The target is the chromophore lyase CpcS/CpeS from Nostocaceae.

Target sequence: MTNVVSQLEASLIKTFLQESEGNWSSERRYYALPNGKVKEIKKTVAMRFLDQGSPELTELAQLHELDEDAVMTCGSYVEWNNVDITTGEEGSKRWTVLGSLGTTMYFGRNFPVPKLVVAEYYFRDPKTIYLWTEENGALFEEELRFVGKNYRTRQTVISRGGVQQMIAQYMEKLIA

Starting minibinder: MKSFEEVFKEAKDKAIEVGRANGGDEEKVSNAILEVLYEAFPYFDMNAIEVLKVSIYLEYEKEMEKEQ

Modelled complex:
Amino acid sequence: MTNVVSQLEASLIKTFLQESEGNWSSERRYYALPNGKVKEIKKTVAMRFLDQGSPELTELAQLHELDEDAVMTCGSYVEWNNVDITTGEEGSKRWTVLGSLGTTMYFGRNFPVPKLVVAEYYFRDPKTIYLWTEENGALFEEELRFVGKNYRTRQTVISRGGVQQMIAQYMEKLIA
Amino acid sequence: MKSFEEVFKEAKDKAIEVGRANGGDEEKVSNAILEVLYEAFPYFDMNAIEVLKVSIYLEYEKEMEKEQ
């Protein structure tokens, strides 16, 4: 059972990350609950697929202190920046590396300090990934779904025992 | 371990301090918030941190509007 599930998830995540490669325009709406105040942010996101054995994935595994036989099967290098909605001016670039091992997604980040970032994931269907992390009394949940080849929808929810929720909704369009 | 509410207050207070010192520069204020959040939530990914940061930034803006 576990081995079959791992093989299916490994195939699905590899395909998902390969299809993610390219440059995306991301339009994001953030809802500050309970007030419902909305903020809109536009980002450019560049993603580059990382296959098994990539130096970036080897370094990520070492950063997370994983066993030598725990080999990340695929990943992505992700770079992004804000885009001023009015002027089109691009903000500072940031980046991360993400890598998959089993049903765990590992992240490395370049700021303010490299730290361990870990999420669990599964596929609700071949085009829809669900991720979650719980930390410090807060639950983060994210659903990311391809709509055809050129569009993605993403929803992020932060909750804490139902007392406070923060929601973000994203529309992403492949540019190149 | 800091409570969720204590983290929010700390980040908001830091945002106000940096905003006053830097003429409300959005990037500098956002970075100040991010530093507090990355320390408090080392395992949350960037999208989770962004949601929290935006929420706190909106509270910071509300506070600064009171000080006109």
């Amino acid at each position: 059972m576990t081995n079959v599930v791992s093989q299916l998830e490994a195939s699905l995540i590899k395909t998902f990350l390969q299809e993610s490669e390219g440059n995306w325009s991301s339009e994001r709406r953030y809802y500050a609950l309970p007030n419902g105040k909305v903020k809109e942010i536009k980002k450019t996101v560049a993603m580059r697929f990382l296959d098994q054995g990539s130096p970036e994935l080897t370094e990520l595994a070492q950063l997370h202190e994983l066993d030598e036989d725990a080999v990340m099967t695929c990943g992505s290098y992700v770079e992004w920046n804000n885009v001023d909605i009015t002027t089109g001016e691009e903000g500072s670039k940031r980046w991360t590396v993400l890598g998959s091992l089993g049903t765990t997604m590992y992240f490395g980040r370049n700021f303010p300090v490299p730290k361990l970032v870990v999420a669990e994931y599964y596929f609700r269907d071949p085009k829809t990934i669900y991720l979650w992390t719980e930390e410090n009394g807060a639950l983060f949940e994210e659903e990311l779904r391809f709509v055809g080849k050129n569009y993605r929808t993403r929803q992020t929810v932060i909750s804490r025992g139902g007392v406070q929720q923060m929601i973000a909704q994203y529309m992403e369009k492949l540019i190149a | 371990m800091k409570s969720f509410e204590e983290v929010f207050k700390e980040a908001k207070d830091k945002a106000i301090e940096v905003g006053r010192a830097n003429g409300g520069d959005e990037e500098k204020v956002s970075n100040a918030i991010l530093e507090v959040l990355y320390e408090a939530f080392p395992y949350f990914d960037m999208n989770a941190i962004e949601v929290l940061k935006v929420s706190i930034y909106l509270e910071y803006e509300k506070e600064m509007e009171k000080e006109q």

All structures and shifts in binding described here are predictions, not measurements.

The first mutant combines L34I, Y43R and D45N, and its predicted binding is stronger than the starting design's. In the binder's loop, Arg43 keeps the tyrosine's backbone hydrogen bond to target Glu135 and brings a positive charge near that acid. Asn45 removes a negative charge that sat close to target Glu142, while position 34 in helix 2 contributes little contact before or after. Better charge matching is a plausible cause, though no mutation is isolated. This becomes the current lead.

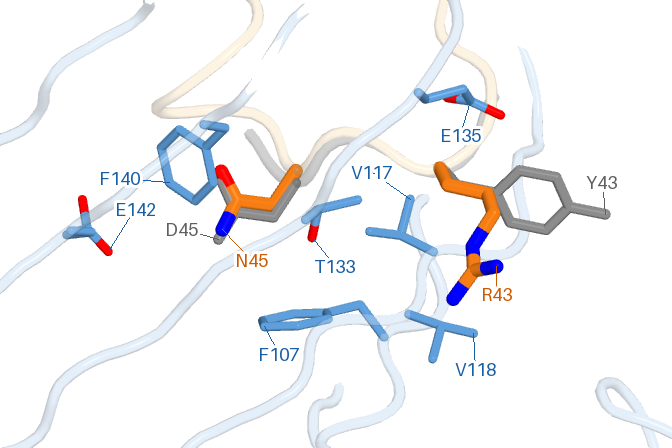
Y43R and D45N near target Val118, Glu135, Phe140 and Glu142, with old side chains gray, new ones orange and target residues blue. Dashes in these pictures mark polar contacts in a single prediction; some don't hold up in repeat predictions, and the text doesn't count them.

Adding F4Y, F44R and N47T brings a large predicted loss. In the current lead, Phe4 in helix 1 rests against target Ala138 and Arg160, loop residue Phe44 covers a patch including target Thr133 and Phe140, and Asn47 in helix 3 hydrogen-bonds to target Arg28 and Glu142. The mutant cannot be placed reliably on the target, so its new contacts are unknown. It is dropped.

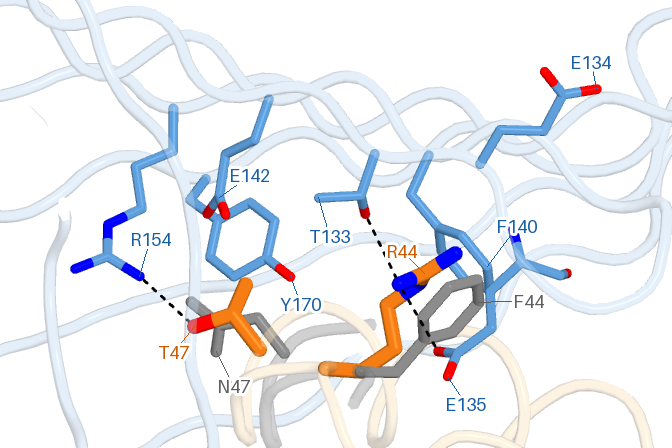
F44R and N47T with target Thr133, Glu135, Phe140 and Glu142.

With Y38A and K62E, predicted affinity is higher. Ala38 in helix 2 gives up the tyrosine's contact with target Arg109, and Glu62 in helix 3 just reaches target Lys37, where an acid should be more welcome than another lysine. Binder Glu27 also gains a hydrogen bond to the backbone of target Ser92. Either mutation could be responsible, and both are carried forward.

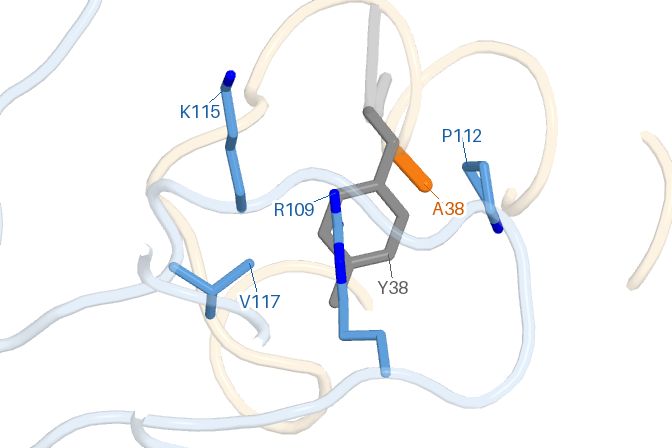
Y38A beside target Arg109, Pro112 and Lys115.

A48E, I49M and L58Y, all in helix 3, make predicted binding much weaker. Glu48 hydrogen-bonds to target Thr133, but it puts a charge against target Phe140 and near the like-charged Glu142. Met49 makes no lasting contact, and Tyr58 adds hydrogen bonds to the backbone of target Val38 and Lys39. Elsewhere, binder Arg43 loses its backbone pairing with target Val118. The bulk and charge of Glu48 may outweigh the new bonds. The current lead stays.

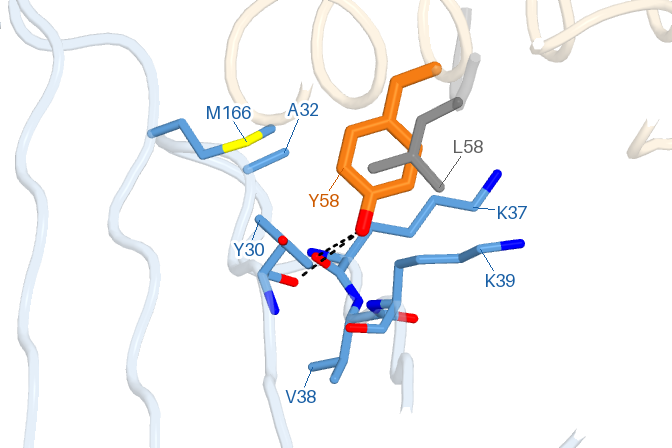
L58Y with target Ala32, Lys37, Val38 and Lys39.

The mutant carrying F44A, M46R and L58H shows a predicted loss and is set aside. Ala44 still touches target Phe140 but no longer covers Thr133, Glu134 or Ala138. In helix 3, Arg46 meets target Trp80 as the methionine did, while His58 lacks the leucine's contact with target Lys37. Reduced nonpolar contact at binder positions 44 and 58 is a reasonable explanation.

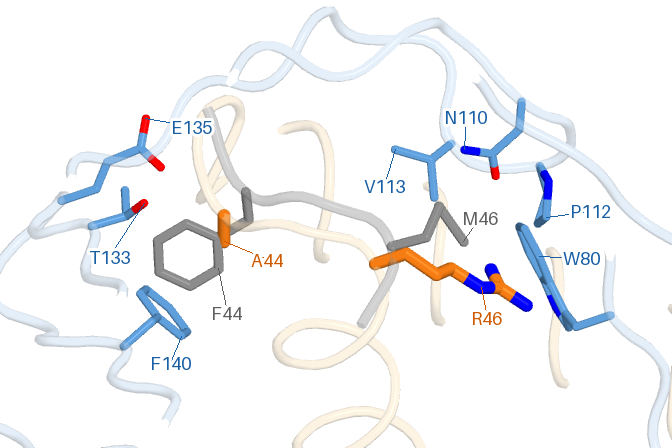
F44A and M46R with target Trp80, Thr133, Glu135 and Phe140.

V54W with E65R leaves predicted affinity about the same. In helix 3, Trp54 retains the valine's contacts with target Tyr30 and Lys39 and trades Met166 for Ile41, while position 65 stays out of steady contact. The larger ring seems to rearrange contacts without a net benefit, and neither mutation is kept.

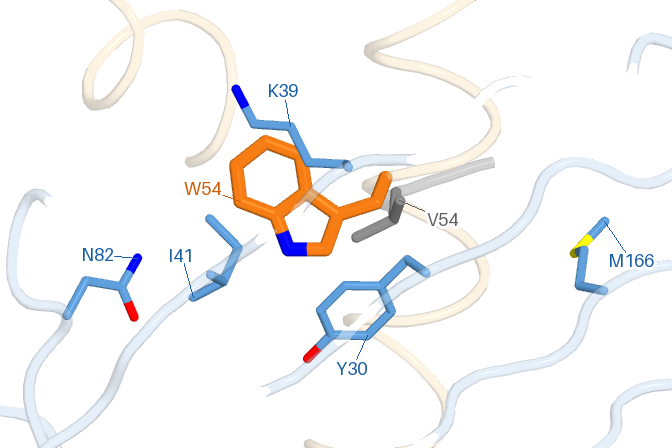
V54W among target Tyr30, Lys39, Ile41 and Met166.

Predicted affinity is lower after F4D and K53R. Asp4 forms a salt bridge with target Arg160, but binder Glu5 loses its own bridge to that arginine, and the phenyl ring's contact with target Ala138 disappears. Position 53 in helix 3 only grazes target Ile41 either way. The binder appears to surrender hydrophobic contact merely to swap one ion pair for another, and the current lead stands.

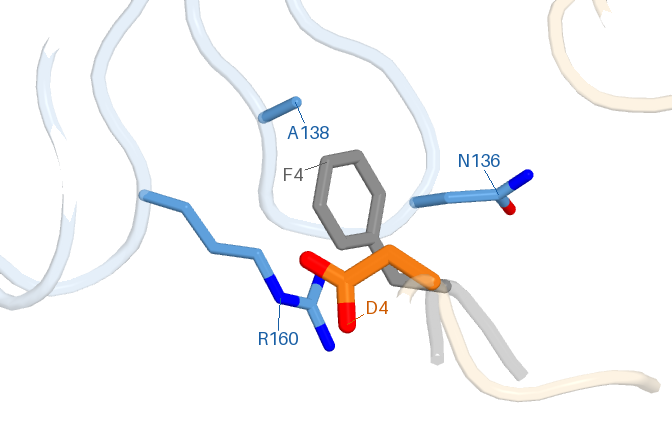
F4D near target Asn136, Ala138 and Arg160.

Next come F41D and E50W, which give much weaker predicted binding. In the current lead, loop residue Phe41 lies against target Glu135 and Asn136, and Glu50 in helix 3 forms salt bridges with target Arg28 and Lys43. No dependable bound arrangement emerges for the mutant, so repulsion from target Glu135 and loss of those bridges are only chemical guesses. Both mutations are discarded.

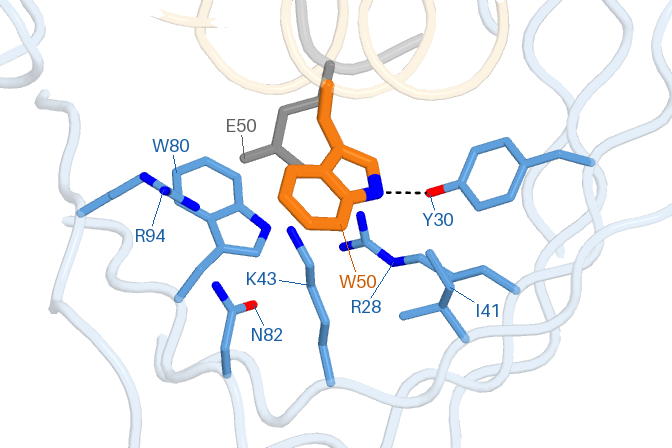
E50W with target Arg28, Tyr30, Lys43 and Trp80.

N31S and E35R, both in helix 2, produce essentially no predicted change. The shorter Ser31 loses the asparagine's hydrogen bond to target Arg94, and position 35 has no persistent partner with either charge. That hydrogen bond may therefore be dispensable. The current lead is retained.

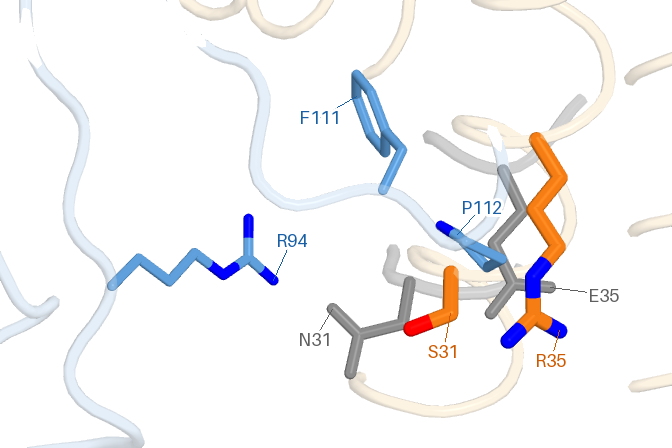
E35R and N31S near target Arg94, Phe111 and Pro112.

V51T alone yields a predicted gain. In helix 3, Val51 touched target Tyr30, Thr156, Ile158 and Met166. Threonine has nearly the same shape, with a hydroxyl replacing a methyl group, and it hydrogen-bonds to target Thr156 while staying against Ile158 and Met166. It probably suits this partly polar, partly greasy patch better than valine does. The mutant becomes the current lead, even though binder Asn31 loses its bond to target Arg94.

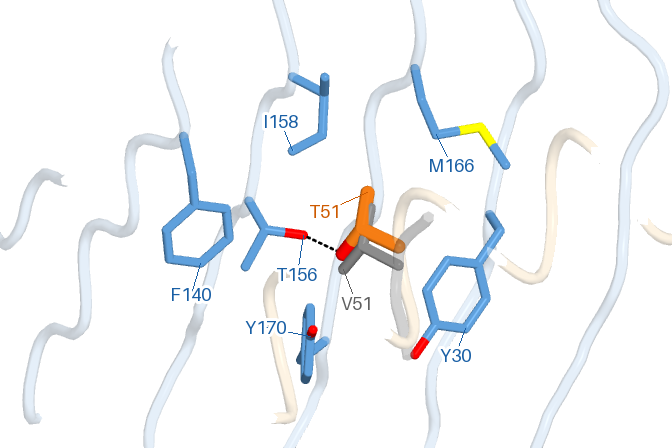
V51T among target Tyr30, Thr156, Ile158 and Met166.

R43Y and T51V restore two starting residues, and predicted affinity is much lower. Val51 regains contact with target Tyr30 but cannot hydrogen-bond to Thr156. Tyr43 keeps the loop's backbone bonds and adds contact with target Leu116, yet offers no positive charge near Glu135. Since this loss is larger than the gain from V51T, arginine at position 43 probably matters too. Arg43 and Thr51 stay in the binder.

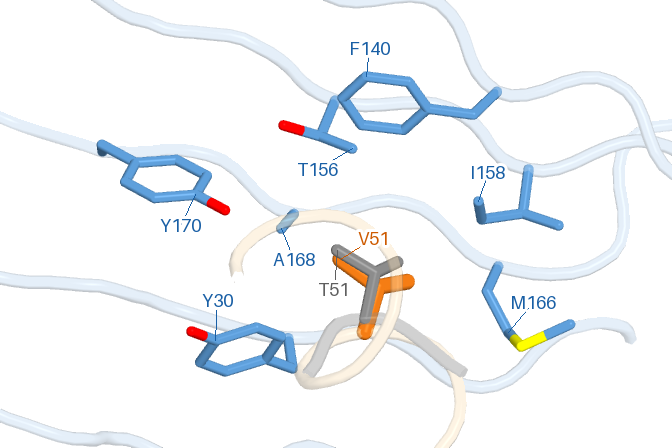
T51V with target Tyr30, Thr156, Ile158 and Met166.

Pairing F44D with Y57F causes a large predicted loss. Asp44 still touches target Thr133 and Phe140 and makes backbone hydrogen bonds, but it leaves Ala138 and sets a negative charge beside Glu135. Phe57 in helix 3 meets target Lys39 just as the tyrosine did, making position 44 the likelier cause. The bond from binder Thr51 to target Thr156 also disappears. Neither mutation is adopted.

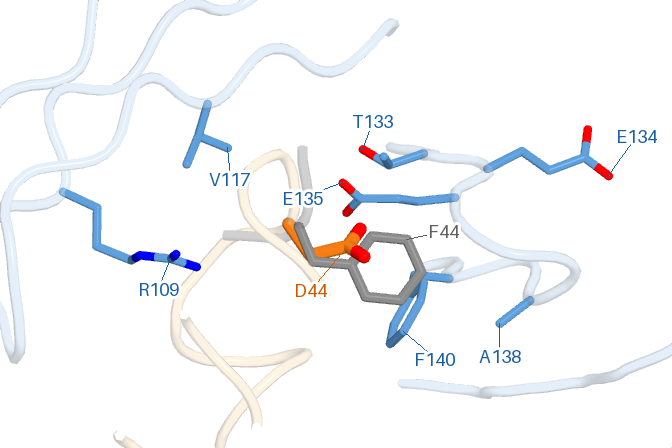
F44D with target Arg109, Thr133, Glu135, Ala138 and Phe140.

On its own, E50A weakens predicted binding. The glutamate's salt bridges to target Arg28 and Lys43 vanish, leaving Ala50 in only faint contact with target Tyr30. With no other mutation involved, this suggests that an acid facing the basic patch is useful, and the binder keeps Glu50.

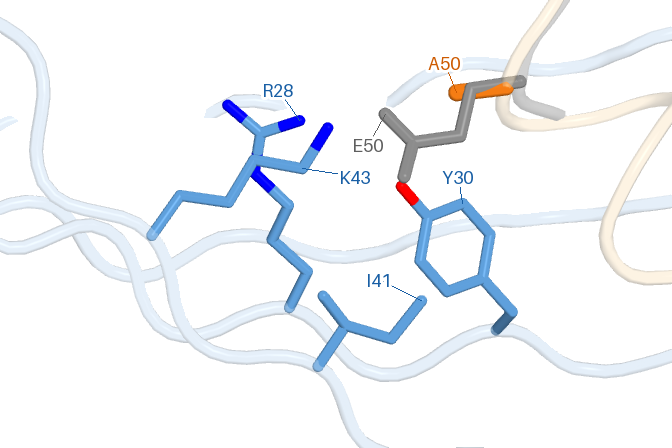
E50A near target Arg28, Tyr30 and Lys43.

Another single mutation, A48V, lowers predicted affinity sharply. Valine touches target Phe140 as alanine did, but binder Glu50 loses its salt bridge to target Arg28, and binder Thr51 loses its hydrogen bond to target Thr156. The extra bulk plausibly nudges helix 3 out of position, which would also fit the earlier mutant containing A48E. Ala48 remains in the current lead.

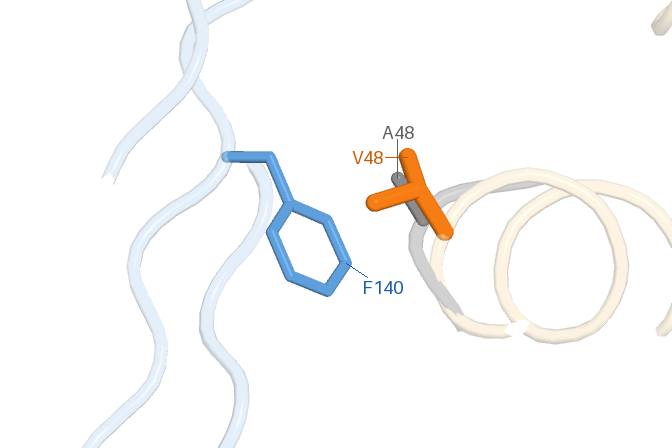
A48V beside target Phe140.

Together, E26S, L52M and L58M give stronger predicted binding. In helix 2, Ser26 exchanges a salt bridge with target Lys39 for a hydrogen bond to target Thr86. In helix 3, Met52 keeps the leucine's contact with target Ile158 and also reaches Met166, while Met58 stays against target Lys37 and Lys39. Binder Phe4 and Phe8 now touch target Met166 as well. Fuller hydrophobic packing there may explain the gain, though the mutations cannot be credited separately. All three are kept.

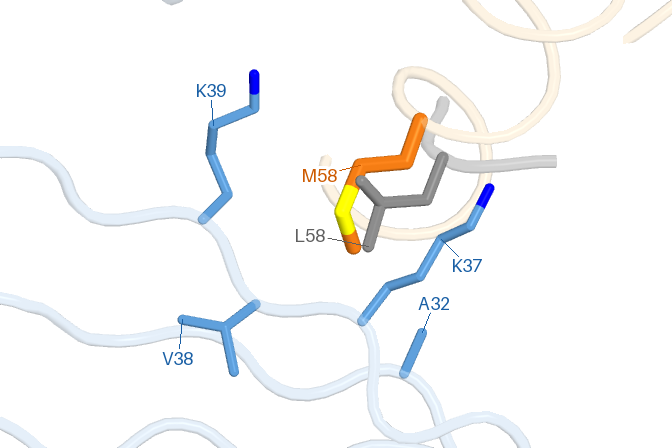
L58M with target Ala32, Lys37, Val38 and Lys39.

That mutant is the best design overall, with much stronger predicted binding than the start and a confidently modelled interface. It carries E26S, L34I, Y38A, Y43R, D45N, V51T, L52M, L58M and K62E.

Final sequence: MKSFEEVFKEAKDKAIEVGRANGGDSEKVSNAIIEVLAEAFPRFNMNAIETMKVSIYMEYEEEMEKEQ

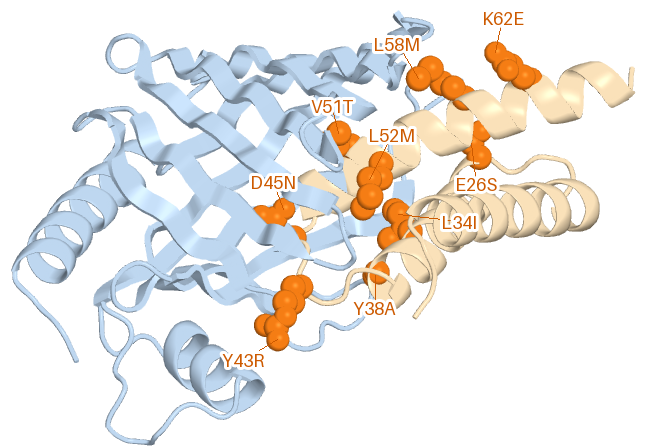
The final complex, with the target pale blue, the binder pale orange and side chains that differ from the start as orange spheres.

The predictions favor a binder that seats helix 3 and the preceding loop closely against the target's strands. Single mutations give the clearest guidance: a small alanine at binder position 48 against target Phe140, an acid at 50 facing target Arg28 and Lys43, and a threonine at 51 to hydrogen-bond with target Thr156.

Combined mutations suggest, less firmly, keeping phenylalanine at binder positions 4, 41 and 44, with arginine at 43 near target Glu135 and neutral asparagine at 45. They also support flexible nonpolar side chains at 52, against target Ile158 and Met166, and at 58, along target Lys37 and Lys39.

The predictions disfavor acids near target Glu135 and Glu142, extra bulk at binder position 48, and trading the binder's interface phenylalanines for small or charged residues, even when a new hydrogen bond or salt bridge comes in return.